# Redesigning a nanobody against a bacterial Ryr domain protein

The target is a ryanodine receptor Ryr domain-containing protein from Hyphomonadaceae: MDDAKLTAIARTVHEAMRGWVKAHDGTATPAWANAPKWMKDSSRESVLFAINNPDAPHSAQHDQWMEQKKRDGWTFGKTKDADKKTHPMLIPYDELPEFEQRKDAIVKALALSLSKPL

The starting binder is a 123-residue nanobody: QVQLQESGGGLVQAGDSLRLSCAASGRIFSDYIMGWFRQAPGKEREFVAASGRSTEYADSVKGRFTISRNNAKNTVYLQMNSLKPEDTAVYYCVAVYISKSGHPFYGFDDAYWGQGTQVTVSS

Backbone model:
Amino acid sequence: MDDAKLTAIARTVHEAMRGWVKAHDGTATPAWANAPKWMKDSSRESVLFAINNPDAPHSAQHDQWMEQKKRDGWTFGKTKDADKKTHPMLIPYDELPEFEQRKDAIVKALALSLSKPL
Amino acid sequence: QVQLQESGGGLVQAGDSLRLSCAASGRIFSDYIMGWFRQAPGKEREFVAASGRSTEYADSVKGRFTISRNNAKNTVYLQMNSLKPEDTAVYYCVAVYISKSGHPFYGFDDAYWGQGTQVTVSS
């Protein structure tokens, strides 16, 4: 898959997620056109992960995030606190609110569908 | 408890300069990309500048704005020169976590946002 196609899929995923989050609680995030490179790269990496791991469970990105946080010294806590390195989402995927679980499923569904030839 | 505190906004004339400050906790300052976004009336929030592994600027501010850091005060600055009426916006400090492997996490739940400081540039 060429770089331009990957970027187009990542833009679509970014915008779908932006709309999803805004519909849920009104949170406004930058549109793709107004996003910095690191934000665009994060979406590109999420799409690549899904394409490269089509058989992985929906929990796979959350599990990876938890492993990286734990390696950086983070533990569970009721509040997100960078000084204490606690985060309320350092819990198993199946204990996350459904809204959070569905974000990962949406990313995967879009990435796999759009990476296939029409 | 742990917060980003912006300051330095105000009303200025076109061509003037302003310097915005954002004070952060030590762990936020050391472990996060620090940056600035802005939101003008009736527009969506847009990226301005970030200081992480490399410095990045939006095209509209390159050459006029400079992001810098004071590590002793855990403070990031946005020096805004040659201000234009189009720069009128609420400016938000942001801190976004990057893992030690250098991969930014997807989503904004690993970010802190400041309350914003108003910058108004009259013609």

The site combines helices and loops. The nanobody's framework rests on target Pro30, Asn34 and Pro36, and its CDR1 lies by target Ala82, Asp83 and Lys85. Its CDR3 reaches both nonpolar target residues (Met17, Trp38, Met39, Trp65) and charged ones (Lys69, Asp72, Lys80, Glu100).

Every structure and binding outcome here is a computational estimate, and none has been measured. Numbering runs sequentially along each chain, with no antibody scheme. Mutations are always in the binder, and each step is compared with the parent, the best design up to that point.

Step 1. R27Y, D109S and D110E are predicted to weaken binding. In the parent, binder Arg27 hydrogen-bonds to the backbone of target Asp83, and binder Asp109 sits near the like charge of target Glu100. Binder Asp110 hydrogen-bonds to target Trp65 and His87 and forms a salt bridge with Lys69. Glutamate keeps that charge but may be too long. The variant has no reliable pose, so the cause stays open.

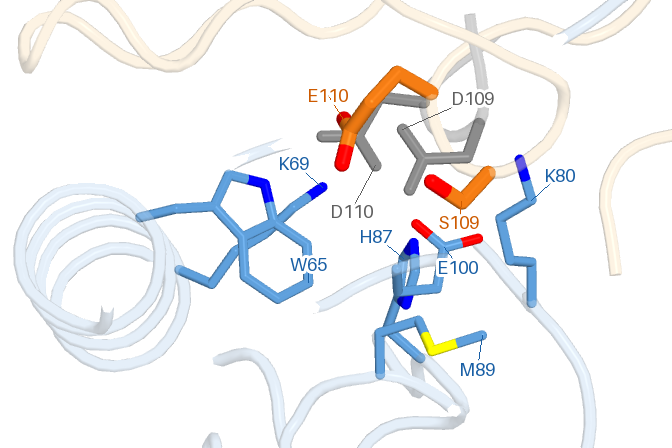
D110E and D109S near target Trp65, Lys69, His87 and Glu100, with old side chains gray, new ones orange and target residues blue. Each close-up shows one of several predicted models, with close polar atoms joined by dashes; the text goes by what most predictions agree on, which may be fewer bonds.

Step 2. With D31Y, K100I and D110L, predicted affinity falls sharply, and no dependable pose emerges. Binder Asp31 and Lys100 have little contact to lose. The likelier culprit is leucine at 110, which can neither pair with target Lys69 nor accept a hydrogen bond from Trp65.

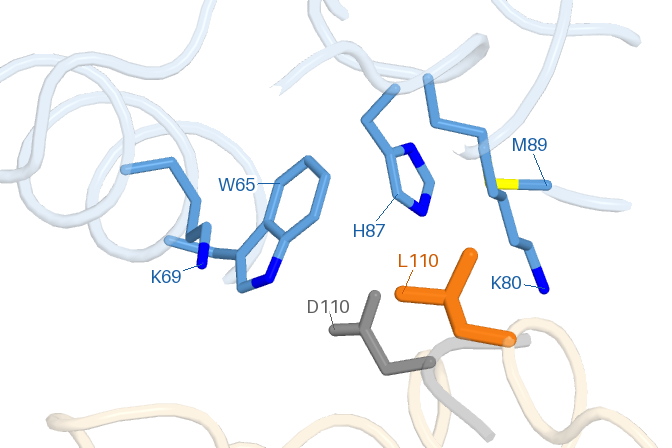
D110L with target Trp65, Lys69 and His87.

Step 3. In terms of predicted binding, S101R with H103F is neither a gain nor a loss. Binder Phe103 settles against target Ser46 and Gln64, where histidine had no stable contact. Binder Arg101, like the serine before it, only grazes the surface. The parent stays.

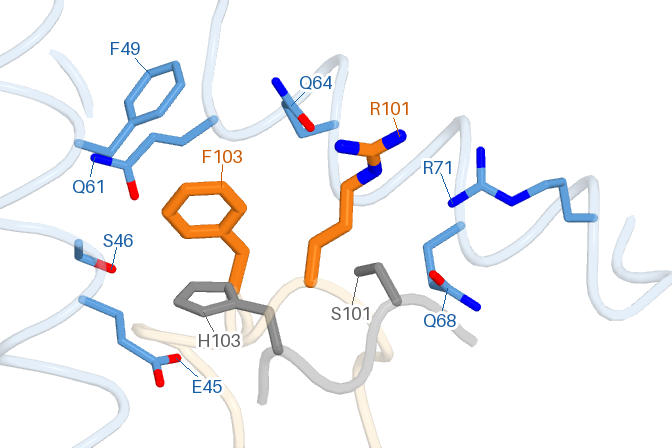
H103F and S101R near target Glu45, Ser46, Gln64 and Gln68, with the parent overlaid on the new pose.

Step 4. R27M and D110L weaken predicted binding severely, leaving the pose uncertain. Methionine gives up the binder arginine's hydrogen bond to target Asp83. Both variants with Leu110 fare badly, which points to the aspartate's polar contacts, though neither tests it alone.

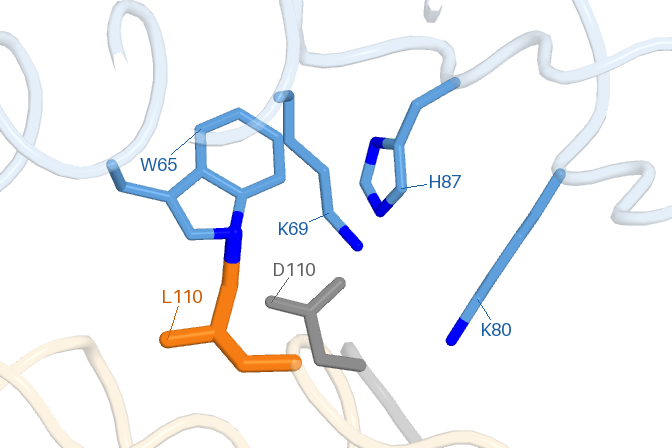
D110L beside target Trp65, Lys69, Lys80 and His87.

Step 5. The Y32P, Y106A and D109T variant's computed affinity drops steeply. Alanine removes the binder ring that lay against target Met17, while proline and the branched threonine could each constrain a loop. Without a trustworthy pose, these effects can't be separated.

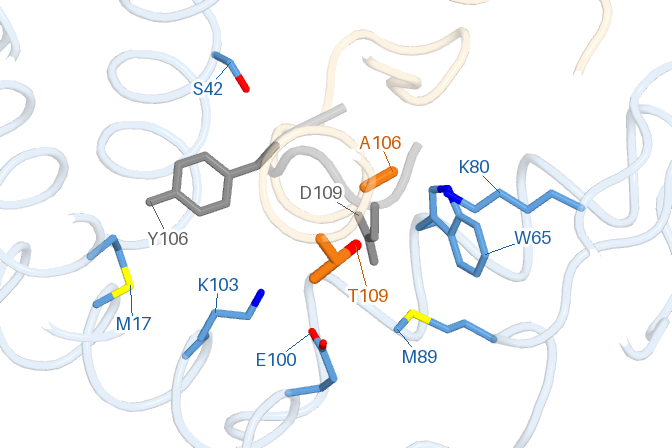
D109T and Y106A among target Met17, Trp65, Lys80 and Glu100.

Step 6. For predicted binding, Y32P, F105G and Y112F leave the design level with the parent. Binder positions 32 and 105 lose only glancing contacts. Binder Phe112 gives up tyrosine's hydrogen bonds to the target backbone but lies against Trp74 and Lys80 through Ala82, perhaps a fair trade. Since Pro32 is tolerated here, step 5's loss more likely came from position 106 or 109.

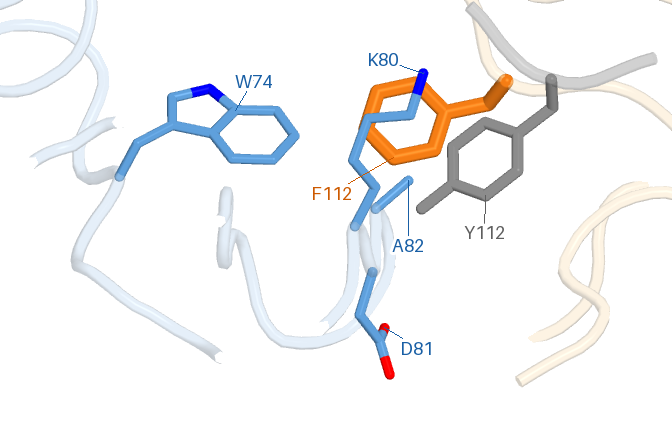
Y112F with target Trp74, Lys80, Asp81 and Ala82.

Step 7. I28F, Y106F and D109Y have essentially no predicted effect on binding. Binder Tyr109 packs against target Trp65 and Met89 and hydrogen-bonds to Glu100, replacing a like-charge encounter. Meanwhile, binder position 28 loses target Ala82 and position 106 leaves Met17. Gains and losses may cancel, and the parent is kept.

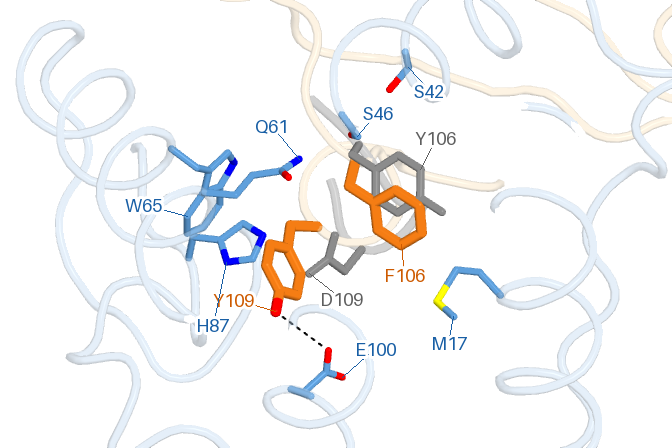
Y106F and D109Y around target Met17, Ser42, Trp65 and Glu100.

Step 8. With Y97T, P104N and F108Y, modelled affinity is maintained. Binder Tyr108 leaves phenylalanine's place by target Thr29, Pro30 and Met39 for one among His62, Trp65, His87, Met89 and Glu100, much the patch that Tyr109 found. Binder Thr97 loses target Lys69 and Asp72, and position 104 still just brushes Ser42. Nothing is carried forward.

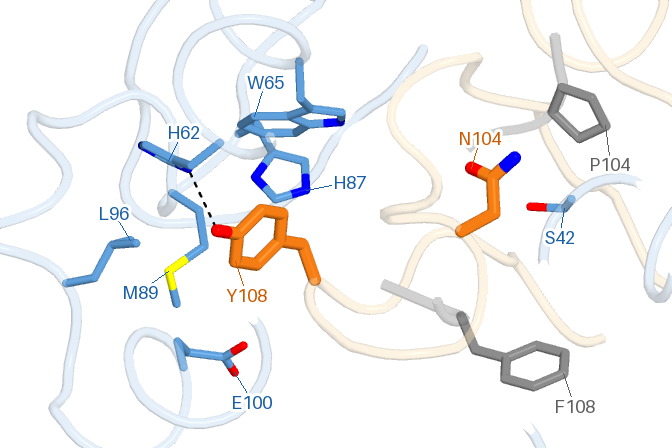
F108Y and P104N near target Ser42, His62, Trp65 and His87, with the parent overlaid on the new pose.

Step 9. In predicted binding, Y32D, E56L and Y112S are a long way behind the parent, with no credible pose. Binder Glu56 had rested on target Pro36 and hydrogen-bonded to the Lys37 backbone, a bond leucine's side chain cannot make. Serine at 112 also lacks the ring that both tyrosine and phenylalanine laid against target Lys80. Either loss could matter.

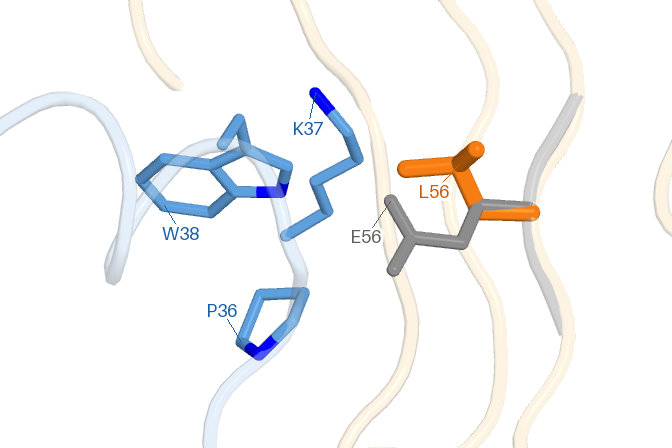
E56L by target Pro36, Lys37 and Trp38, with the variant placed on the parent's pose.

Step 10. D109Y and A111M are predicted to improve binding. Binder Tyr109 packs among target Trp65, His87, Met89 and Glu100, removing an acid from beside an acid. Binder Met111 reaches target Trp38 and Met39, nonpolar side chains that alanine did not. Both changes plausibly bury more surface, though neither is tested alone. This variant becomes the parent.

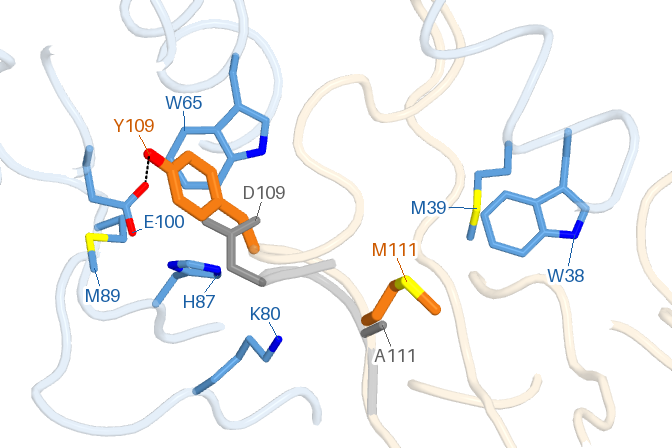
D109Y and A111M with target Trp38, Met39, Trp65, His87 and Met89.

Step 11. The R27Y and G102H variant's expected affinity decreases. Binder Tyr27 loses arginine's packing and hydrogen bond at target Asp83, although neighboring binder Gly26 picks up a backbone bond there. Binder His102 only skims target Glu45, apparently too little to compensate.

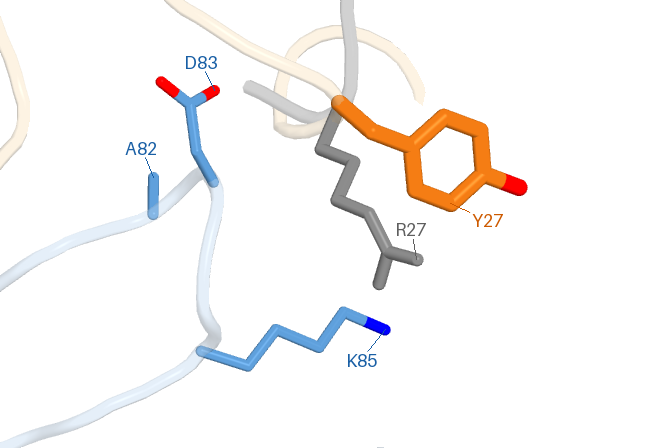
R27Y next to target Ala82, Asp83 and Lys85.

Step 12. In terms of predicted binding, G102L, P104F and G107L are an improvement over the parent. Neither binder glycine had a stable contact. Now Leu102 meets target Gln61, Gln64 and Trp65, and Leu107 covers target Trp38 and Met39. Binder Phe104, replacing a proline that bonded through its backbone to target Ser42, nestles among His14, Met17, Ser42 and Ser43. The pose shifts and binder Tyr97 loses packing, but the added nonpolar contact seems to outweigh that. All three mutations are kept.

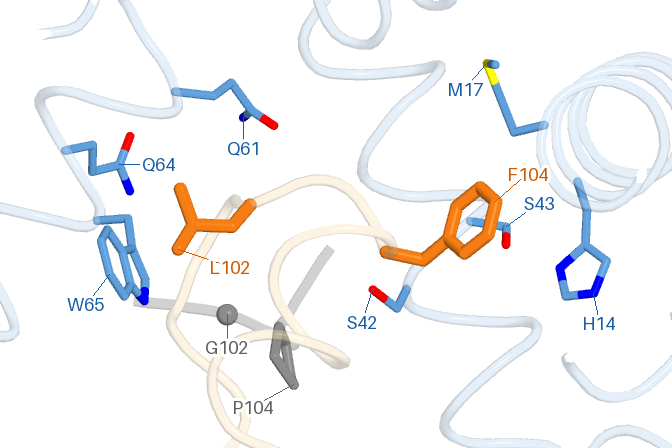
P104F and G102L among target His14, Met17, Ser42, Gln61 and Trp65, with the parent overlaid on the new pose.

Step 13. L102E, H103S and M111K greatly weaken predicted binding. Binder Glu102 drops leucine's contacts, and Ser103 loses histidine's hold on target Gln61. Binder Lys111 keeps a backbone bond to target Lys80 but no longer touches Trp38. Charged side chains probably make poor substitutes on these uncharged surfaces.

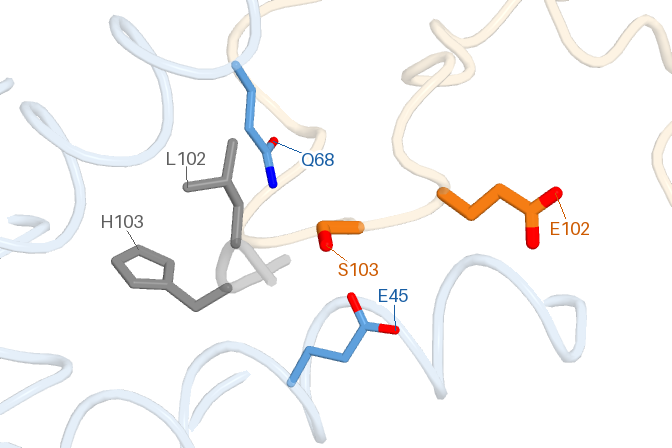
H103S and L102E near target Glu45 and Gln68, with the parent overlaid on the new pose.

Step 14. With F104P, Y106G and Y109D, computed affinity plunges. Binder Pro104 withdraws from target His14 and Met17. Glycine erases binder Tyr106's packing on target Gln61, His62 and Trp65 and its hydrogen bond to Asp104. Binder Asp109 again faces target Glu100. Removing three aromatic rings at once likely hollows out the interface.

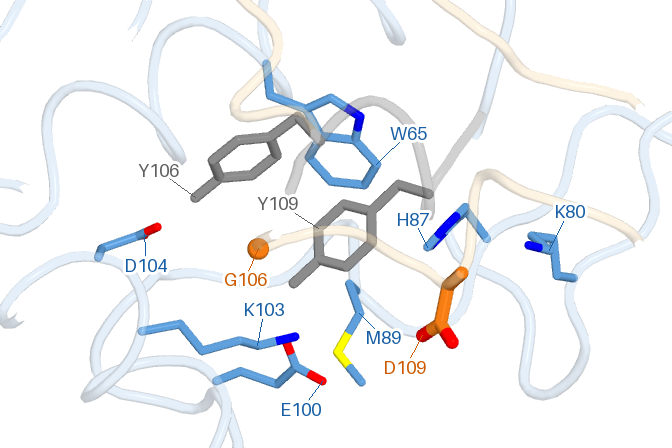
Y109D and Y106G with target Trp65, His87, Glu100 and Asp104.

Step 15. For predicted binding, F104N, F108L and Y109T are a major setback, and the pose can't be trusted. Binder Phe108 had only modest contacts, with target Thr29 and Lys80, so the heavily packed rings at 104 and 109 are the stronger suspects. Asn104 was tolerated in step 8, but there it replaced a proline doing little.

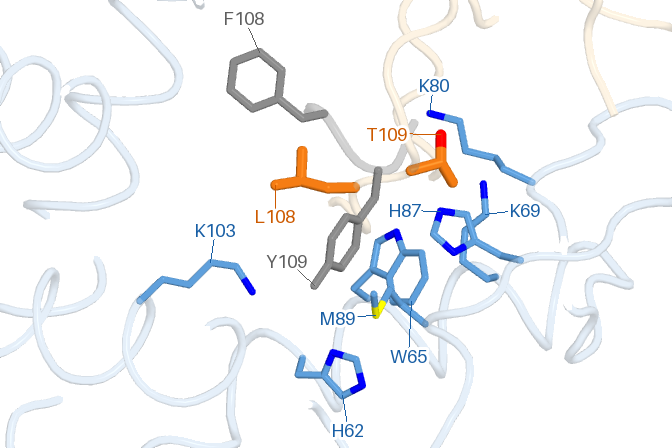
Y109T and F108L near target Trp65, Lys80, His87 and Met89, with the variant placed on the parent's pose.

Step 16. S101Q, F104E and F105W are predicted to weaken binding drastically, and no reliable pose is found. Glutamate would put a charge where the binder's ring lay on target Met17. Tryptophan may crowd the space binder Phe105 fills between target Met17, Val21, Lys103 and Val107. Binder Ser101's bond to target Gln61 uses its backbone, so that swap is less suspect.

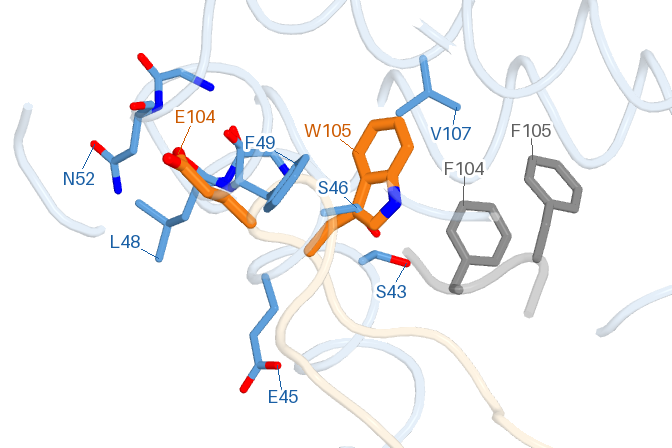
F104E and F105W near target Ser43, Glu45, Ser46 and Phe49, with the variant placed on the parent's pose.

Step 17. The S101R, H103F and F105L variant's predicted affinity increases. Binder Arg101 forms a salt bridge with target Glu45, and Phe103 extends histidine's Gln61 contact to target Glu45, Phe49 and Gln64. Binder Leu105 keeps most of phenylalanine's neighbors. The first two mutations were neutral in step 3, so the remodelled loop, or Leu105 itself, may account for the difference. This is the new parent.

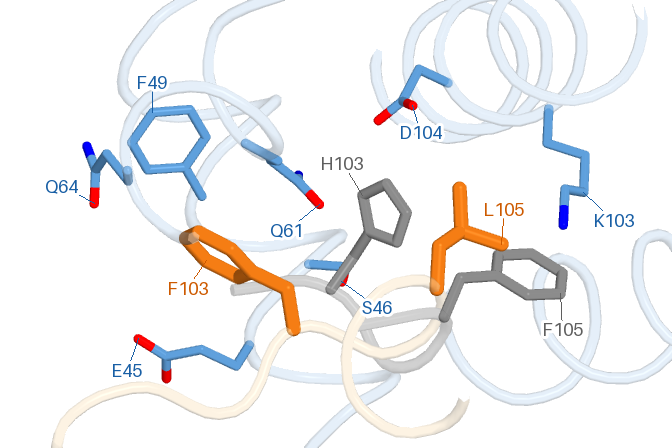
H103F and F105L with target Glu45, Phe49, Gln61, Lys103 and Asp104.

Step 18. In terms of predicted binding, Y97D, Y106K and F108L are an advance on the parent. Binder Lys106 preserves tyrosine's packing on target His62 and Trp65 and turns its hydrogen bond with target Asp104 into a salt bridge. Binder Asp97 lets go of target Asp72 and Trp74, but binder Lys100 now pairs with Asp72. Binder Leu108 loses most of phenylalanine's contact. The new charge pairs may explain the gain, and all three mutations are kept.

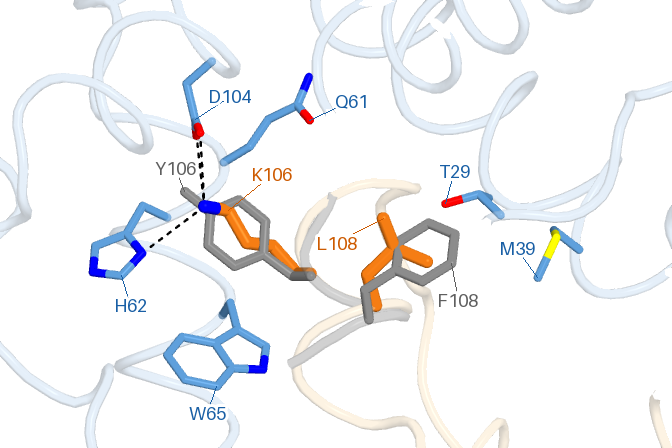
Y106K and F108L with target Thr29, His62, Trp65 and Asp104.

The step 18 design is the best overall, with a confidently modelled interface and predicted binding far better than the start's. It carries the mutations from steps 10, 12, 17 and 18, all in CDR3.

Its sequence is: QVQLQESGGGLVQAGDSLRLSCAASGRIFSDYIMGWFRQAPGKEREFVAASGRSTEYADSVKGRFTISRNNAKNTVYLQMNSLKPEDTAVYYCVAVDISKRLFFLKLLYDMYWGQGTQVTVSS

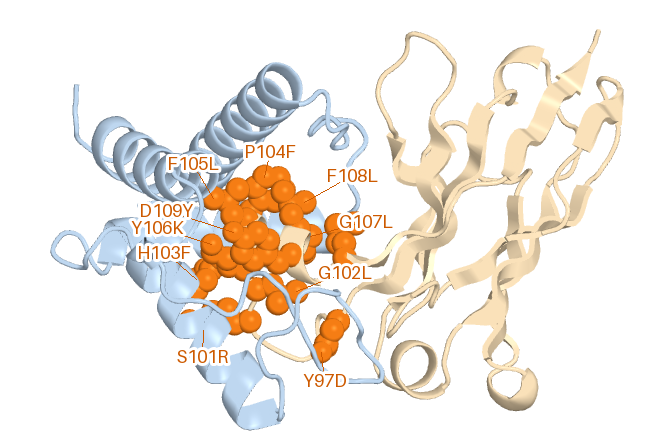
The final complex, with the target pale blue, the binder pale orange and side chains that differ from the start as orange spheres.

So what does this target want? The predictions favor a CDR3 that covers the site with sizable nonpolar side chains. That means phenylalanine at binder 104 against target His14 and Met17, and tyrosine at 109 among target Trp65, His87 and Met89. Phenylalanine at binder 103 meets target Phe49, leucine at 105 meets Met17 and Val107, and Leu107 and Met111 cover Trp38 and Met39.

They also favor matched charges: binder Lys100 with target Asp72, Arg101 with Glu45, Lys106 with Asp104, and Asp110 with Lys69. The original framework contacts around target Pro36 persist, as do binder Glu56 and the ring at 112. Binder positions 97 and 108 look more forgiving.

The predictions argue against replacing binder Asp110, shrinking 106 to alanine or glycine, using small polar residues at 109, or adding charge at 102, 104 or 111. Every variant replacing binder Arg27 also does worse, although its final contacts don't explain why. Because mutations always came in groups, each single-position preference remains an inference.